The target is a TetR/AcrR family transcriptional regulator from Cytophagales: MNNPLSTSKRAQILLTCTRLFRKSGYAGTSMQDIANELGIKPASLYNHISSKQDILVELLSFGANLFVDGMKDIKQSQLNDLQKLERLIALHLRITVGHTDLMALIAVEWRHLEGEGLREYLKLRNSYENDFRVILKGAMENGLIHSMDIEIAFFSILTTLKWFYSWYDKHSQLSMADIEEYLKQLLLGGLKI

The starting design is an 87-residue minibinder: GFDFEEFEEIEEYLEKFFPFFFSLAEEASKLSKKKRKIFLKLAGPFFFEFLEYLSNNRFDSEAFKKFVSSLRKRLVREFKEIVESDD

The predicted pose of the binder on its target:
């Protein structure tokens, strides 16, 4: 039975769905499975949510907004673009550690989004990714890192950060400070001028 | 530059490389502070070389696989030398 410290029933449902979707996949989780895990009847669950798709949209939009909100703070800082890249790596680390199951869903299960929910999620994701590209390009243009194909650098850095959760979920003996230093040295250490 | 299938192959490599890199990082955390610092300085140039390769070459799957295999082997060799070195 779930005994969440949540302030609302909806938060409890979302947390439970995150775990089940991670364990069994979006397609492999039924509304009955969710109700059973919560210890309630399916009818009671429907008082809070309309569909499995609505839950997925809300979870992935929540995750995307963690990145969008973190980027907003970084963009408004007085840091140079290399420092902003370091902050973005730290942002990915903090979100992954604090929301490991959600990061797994973002990496794989977003493909199950449909219609308006998919469009809304992609709007958030594209906004974050474009801002990341601007900062990366700025670091190159200002001579803070070596110039190279922006799309290759962006793709390779973001893909590495995307799959970090799979290692972190299995291994957690490194301190947060060590992990952050290793990620910065791996991704940026060779790029710095 | 790359089409969808080419980016997919690159992503598959990165997905496998990252757990491998972090297994080395976990072993490095057990080393002296000096050796750990040497390992950290080693990692960035390998990733930069990967990016340079992709930036400067048309994608060819056979050549890419040979390149990343060579890169991985060199990283393992360098790590082993750090582990076996005197403090």
């Amino acid at each position: 039975m779930n005994n969440p410290l949540s302030t609302s029933k909806r938060a409890q449902i979302l947390l439970t769905c995150t775990r089940l979707f991670r364990k069994s996949g979006y397609a492999g989780t039924s509304m009955q499975d969710i109700a059973n895990e919560l210890g309630i009847k399916p009818a009671s669950l429907y008082n809070h949510i309309s569909s499995k798709q609505d839950i997925l949209v809300e979870l992935l939009s929540f995750g995307a907004n963690l990145f969008v909100d973190g980027m907003k703070d970084i963009k408004q800082s007085q840091l140079n673009d290399l420092q902003k890249l370091e902050r973005l790596i730290a942002l990915h680390l903090r979100i992954t550690v604090g929301h490991t199951d959600l990061m797994a869903l973002i990496a794989v299960e977003w493909r199950h989004l449909e219609g308006e929910g998919l469009r809304e999620y992609l709007k958030l994701r594209n906004s974050y990714e474009n801002d990341f590209r601007v900062i990366l390009k700025g670091a190159m243009e200002n001579g803070l890192i070596h110039s190279m194909d922006i799309e290759i650098a962006f793709f390779s850095i973001l893909t590495t950060l995307k799959w970090f959760y799979s290692w972190y979920d299995k291994h957690s003996q490194l301190s947060m400070a060590d992990i952050e230093e290793y990620l910065k040295q791996l991704l940026l250490g060779g790029l710095k001028i | 530059g790359f089409d969808f299938e080419e980016f997919e192959e690159i992503e598959e490599y990165l997905e496998k490389f990252f757990p491998f890199f972090f297994s080395l990082a976990e072993e490095a955390s057990k080393l002296s502070k000096k050796k750990r610092k040497i390992f950290l300085k080693l990692a960035g140039p390998f990733f930069f070389e990967f990016l340079e390769y992709l930036s400067n070459n048309r994608f060819d799957s056979e050549a890419f696989k040979k390149f990343v295999s060579s890169l991985r082997k060199r990283l393992v060799r360098e790590f082993k030398e750090i582990v076996e070195s005197d403090d």

The site is mostly helical and runs from target H146 to L191. It offers aromatic side chains (F155, W163, F164, W167, Y182), aliphatic ones (M148, I152, L186, L187) and some charges, including K162. Two binder helices lie against it. Throughout, residues numbered above 100 belong to the target, and the rest to the binder.

Every structure and every effect on binding here is computed, with none measured. Each variant applies several swaps to the working design, the best one so far.

## Variant 1: E11M, L40M, L51M

These three methionines are predicted to diminish binding sharply. M11 still lies against target T159 and W163, but loses the glutamate's salt bridge to K162 and hydrogen bond to W163. M40 lets go of E181, while M51 adds A153 and S156 to its neighbours. Extra packing apparently cannot make up for the losses, and the start remains the working design.

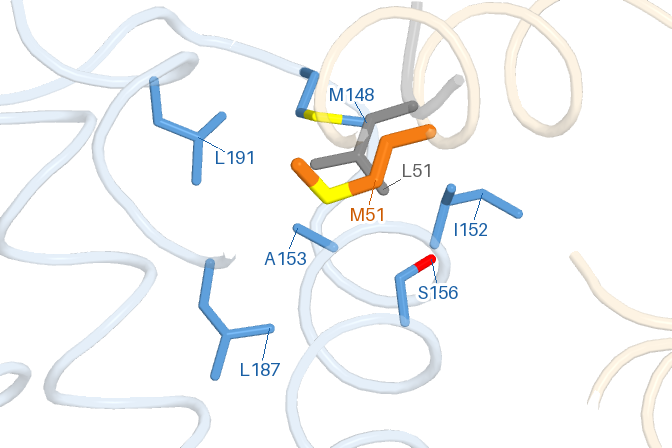
L51M, with the old side chain in gray, the new one in orange, and target residues including M148, A153, S156 and L191 in blue. Throughout, dashed lines are the polar contacts of just the one model drawn; the discussion ignores those that don't recur across predictions.

## Variant 2: L14V, P45K, F48I, S55L

The modelled interface deteriorates badly, and the binder can no longer be placed reliably. In the working design, L14 rests on target S156 and T159, and F48 spans H146, M148, G190 and L191. Smaller, beta-branched replacements may fail to reach these surfaces, though any of the swaps could contribute.

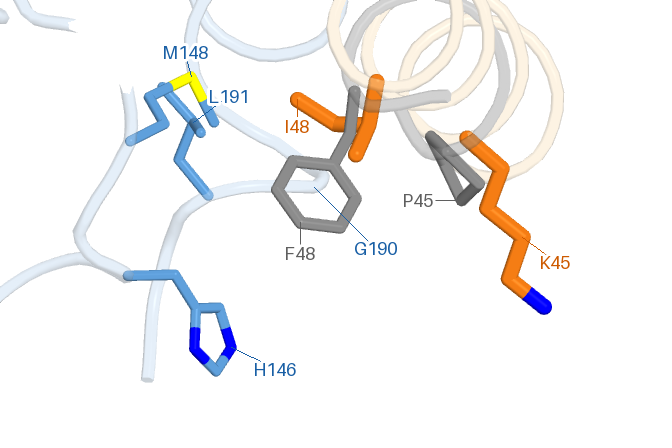
F48I and P45K beside target H146, M148, G190 and L191.

## Variant 3: A28F, P45I, F50H

Predicted binding diminishes steeply, leaving no dependable pose. The original residues only graze target Y182, G190 and S156, respectively, so lost contacts explain little. A ring at 28 might crowd Y182, or histidine at 50 might disturb the binder's own packing.

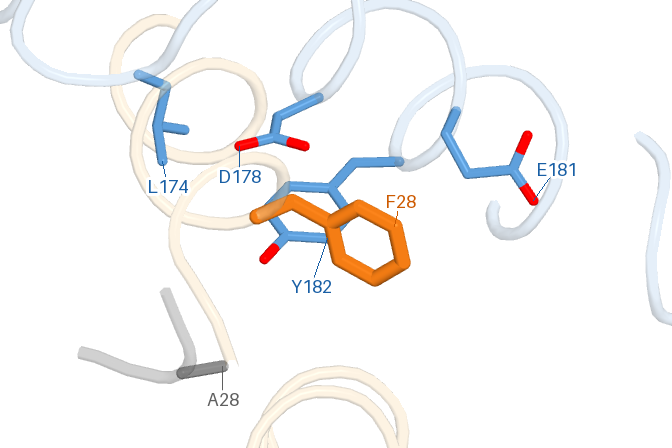
A28F, laid onto the earlier design's pose, near target L174, D178, E181 and Y182.

## Variant 4: F7R, E15D, S55L

With these swaps the modelled interface deteriorates severely, and the new contacts are uncertain. Beforehand, F7 lies against target F155 and E15 against W163. Aspartate is shorter than glutamate and less comfortable in a helix, while leucine adds bulk beside target D149. The blame cannot be assigned to one swap.

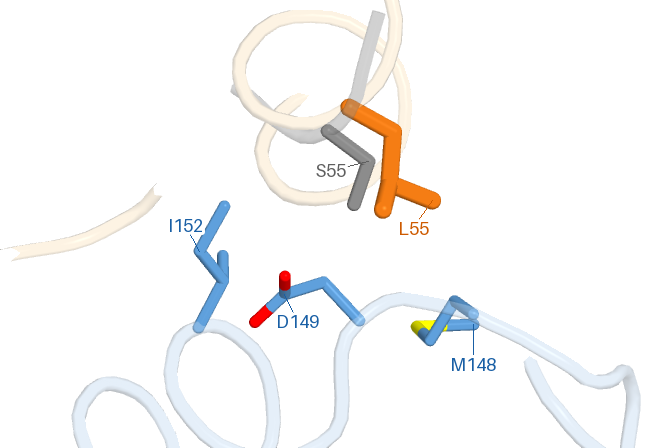
S55L next to target M148, D149 and I152.

## Variant 5: F18E, F22M, L40M, F50L

This set is predicted to diminish binding greatly. F18 touches target T160, F164, L183 and L186, whereas E18 keeps only T160. M22 holds F164 and W167 but loses Y182 and L183, M40 loses Q185, and L50 makes no lasting contact. A likely cause is thinner cover over a hydrophobic patch, together with a charge that is costly to bury there.

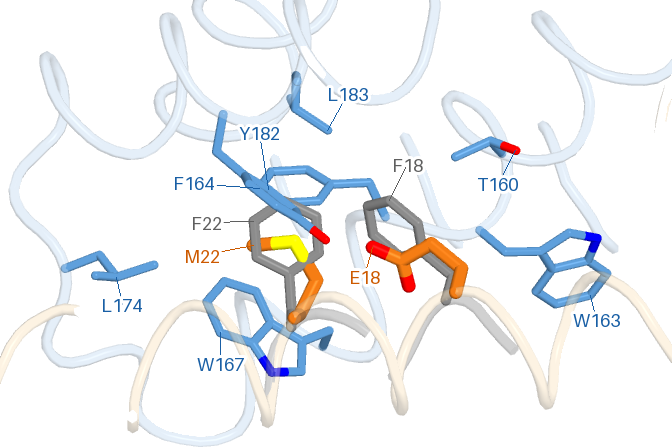
F22M and F18E among target T160, F164, W167, Y182 and L183.

## Variant 6: E11Q, E26K, F50M

The modelled interface deteriorates markedly. Q11 is about the size of glutamate and touches target F155 and T159, but it is neutral, and the bonds to K162 and W163 disappear. K26 leaves W167 and H171, where E26 rests, and M50 has no stable target partner. As in variant 1, the result suggests that the carboxylate at 11 matters.

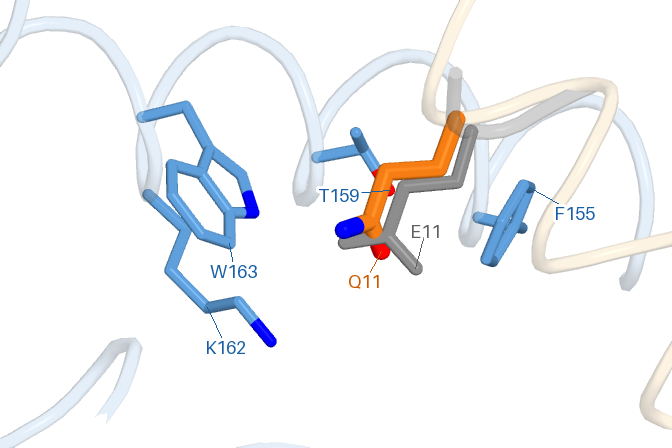
E11Q with target F155, T159, K162 and W163.

## Variant 7: L14R, E15A, P45M

Together, these swaps strongly diminish predicted binding. R14 keeps target T159 but trades S156 for W163, A15 loses its hold on W163, and position 45 still only brushes G190. Although E11 is unchanged, it loses T159, K162 and W163. The long, positive arginine may be disrupting its neighbour one helical turn away.

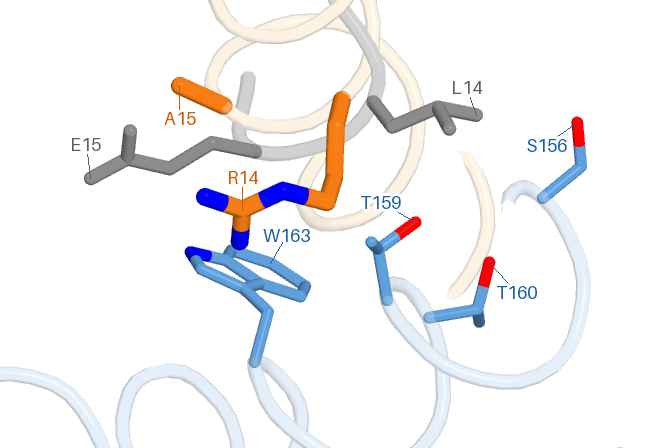
L14R and E15A facing target S156, T159, T160 and W163.

## Variant 8: F7Y, S29Q, L51N

Predicted binding is essentially unchanged. Y7 keeps a ring against target F155. Q29 reaches further than serine, lying against L174 and hydrogen bonding to D178 and Y182. N51 keeps M148 but exchanges its L191 contact for a hydrogen bond to S156. New hydrogen bonds need not bring a net gain, since polar groups give up water to form them. The swaps are not kept.

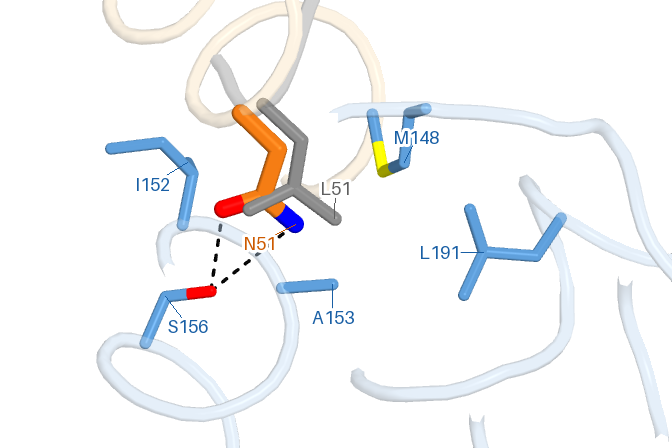
L51N among target M148, I152, A153, S156 and L191.

## Variant 9: F7A, S23V, F47I

The modelled interface deteriorates heavily, with no trustworthy placement of the binder. F47 normally fills the space between target S156, I157, L186 and L187, which isoleucine may underfill. Alanine at 7 also removes most of the side chain that meets F155, while S23 has only a glancing contact with W167 to lose.

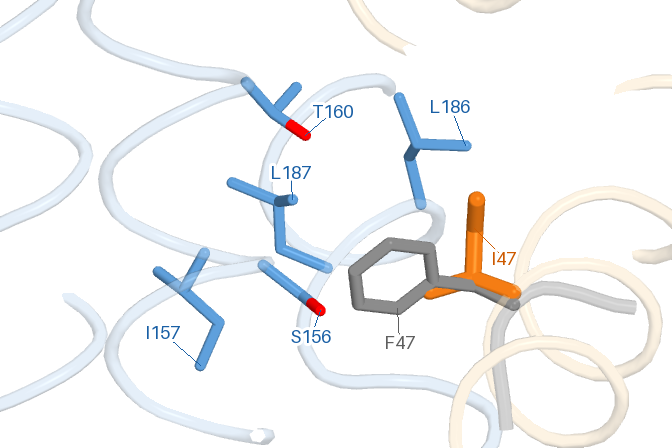
F47I against target S156, I157, T160, L186 and L187.

## Variant 10: E6A, F7R, A25L, E52K

This combination is predicted to boost binding. L25 offers target Y182 a larger nonpolar side chain, although the backbone hydrogen bond made by A25 is gone. R7 stays against F155, showing that an aromatic ring is dispensable here, and the unchanged F2 gains E151 and F155.

Positions 6 and 52 have no steady target contact before or after, so any effect is probably indirect, through helix stability or overall charge. No single swap can take the credit, and all four enter the working design.

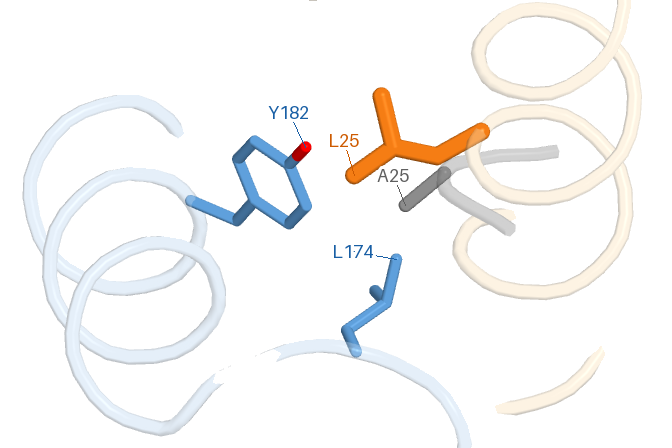
A25L beside target L174 and Y182.

## Variant 11: F18L, L40A, F47N, L51F

Predicted binding diminishes drastically, and the pose becomes unreliable. All four original residues pack against the target, including F18 at F164 and L40 at Y182. Asparagine at 47 would put a polar amide against I157 and L187, while phenylalanine at 51 may crowd M148 and L191. Their separate effects are unresolved.

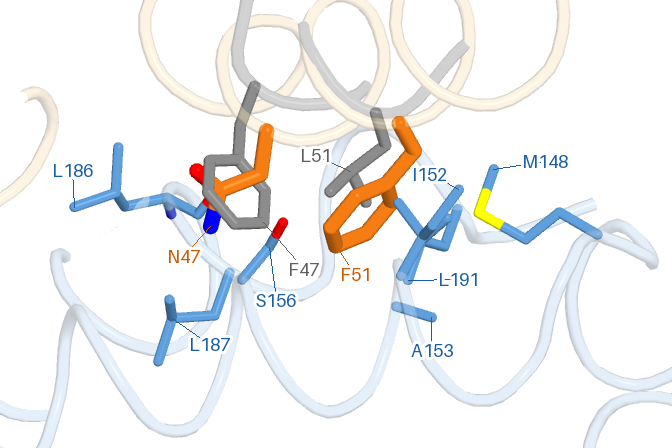
L51F and F47N near target M148, S156, L186, L187 and L191.

## Variant 12: F2I, E11K, R36I, F48M

Here the modelled interface deteriorates. K11 keeps only target T159 and brings a like charge near K162. I36 still touches Y182 but loses the hydrogen bond to it and the salt bridge to D178. I2 loses E151, whereas M48 retains all of the phenylalanine's partners. The lost polar pairings are a plausible cause.

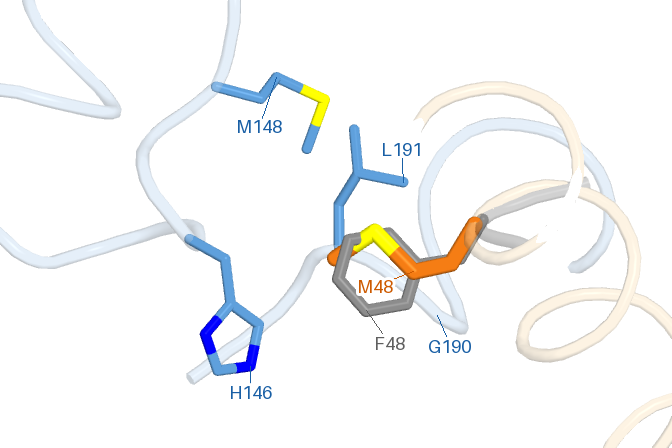
F48M with target H146, M148, G190 and L191.

## Variant 13: F18L, P45K, D87N

The modelled interface improves, and all three swaps join the working design. L18 keeps target T160 and F164 while giving up W167, L183 and L186. Its neighbour F17 now meets L186, and S55 gains a hydrogen bond to the backbone of D149, though R36 loses its salt bridge to D178. K45 only skims G190, and N87 has no steady contact.

Unlike the glutamate in variant 5, leucine keeps position 18 nonpolar, and it may let the helix settle differently. Both F18L and P45K appear earlier in losing variants, so a swap cannot be judged from one combination.

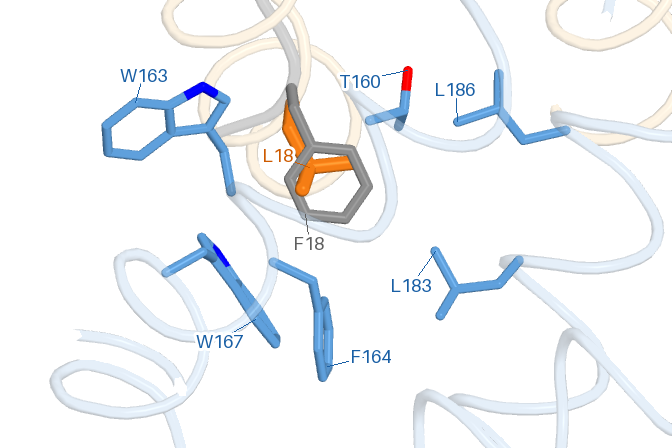
F18L among target T160, F164, W167, L183 and L186.

## Variant 14: L14M, A43P, K45E, L54K

These swaps are predicted to diminish binding substantially. M14 keeps target T159 but loses S156. P43 meets Y182, yet proline lacks the amide hydrogen a helix needs and may distort the second helix. K54 brings a charge to the nonpolar I152, and E45 remains peripheral. Elsewhere, F17 loses L186, L18 loses F164 and R36 loses Y182, suggesting a wider shift.

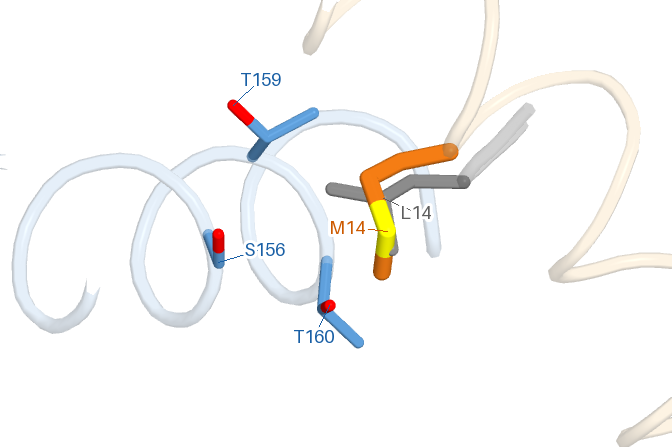
L14M over target S156, T159 and T160.

## Variant 15: F2K, F47N, F48I, L51F

The modelled interface deteriorates so far that no convincing pose remains. The swaps remove the ring of F2 from target E151, I152 and F155, and alter the cluster covering M148, I157, L187 and L191. Every variant that replaces F47 loses its pose, which suggests an anchoring role, although F47 never changes alone.

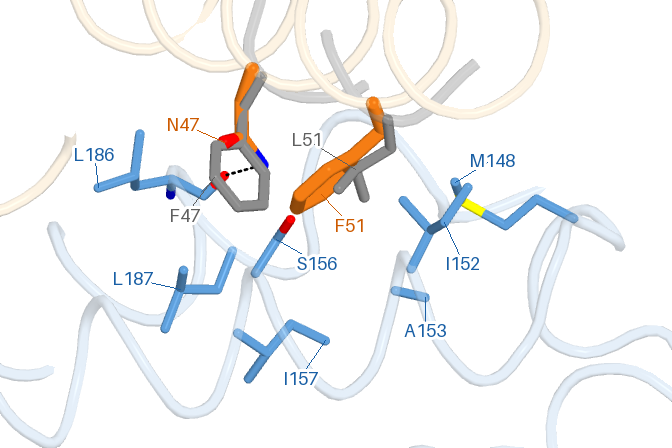
L51F and F47N facing target M148, S156, I157, L186 and L187.

## Variant 16: E11Y, E15K, L51I, S55A

Predicted binding diminishes with this set. Y11 preserves the packing on target T159 and W163, and even the hydrogen bond to W163, but cannot form a salt bridge with K162. K15 still lies against W163, I51 trades L191 for S156, and A55 lacks the hydroxyl that serine offers the D149 backbone. The missing polar links may account for the decline, and the working design stands.

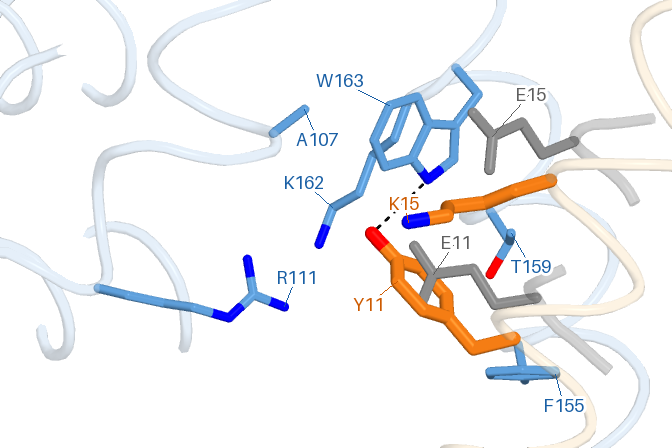
E11Y and E15K near target F155, T159, K162 and W163.

## The resulting design

The best design is variant 13, which carries E6A, F7R, F18L, A25L, P45K, E52K and D87N. Its interface is modelled with confidence and improves greatly on that of the start.

Its sequence is: GFDFEAREEIEEYLEKFLPFFFSLLEEASKLSKKKRKIFLKLAGKFFFEFLKYLSNNRFDSEAFKKFVSSLRKRLVREFKEIVESDN

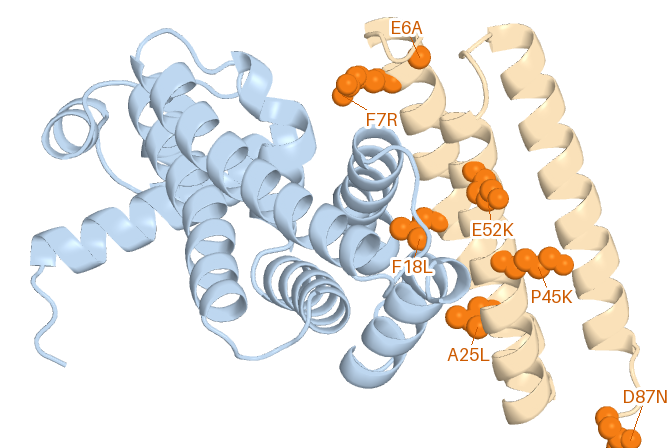
The final complex, with the target in pale blue, the binder in pale orange and the side chains that differ from the start as orange spheres.

## What this target wants

The predictions favor a broad hydrophobic face across both binder helices. On the first, L14 covers target S156 and T159, L18 and F22 meet F164, F17 and F21 cover L186, and L25 rests on Y182. On the second, L40 meets Y182 and Q185, F47 sits against I157 and L187, and F48 and L51 cover M148 and L191. Binder F2 and L54 flank target I152.

Among polar residues, they favor glutamate at 11, paired with target K162 and W163, and possibly serine at 55 for the D149 backbone. Position 7 accepts an aromatic ring or arginine against F155, and position 18 accepts leucine or phenylalanine.

Because the swaps come in groups, these preferences are inferences. With that limit, the predictions argue against removing the charge at 11, placing charges at 14 or 18, shrinking the rings at 22, 47 or 48, and putting proline at 43.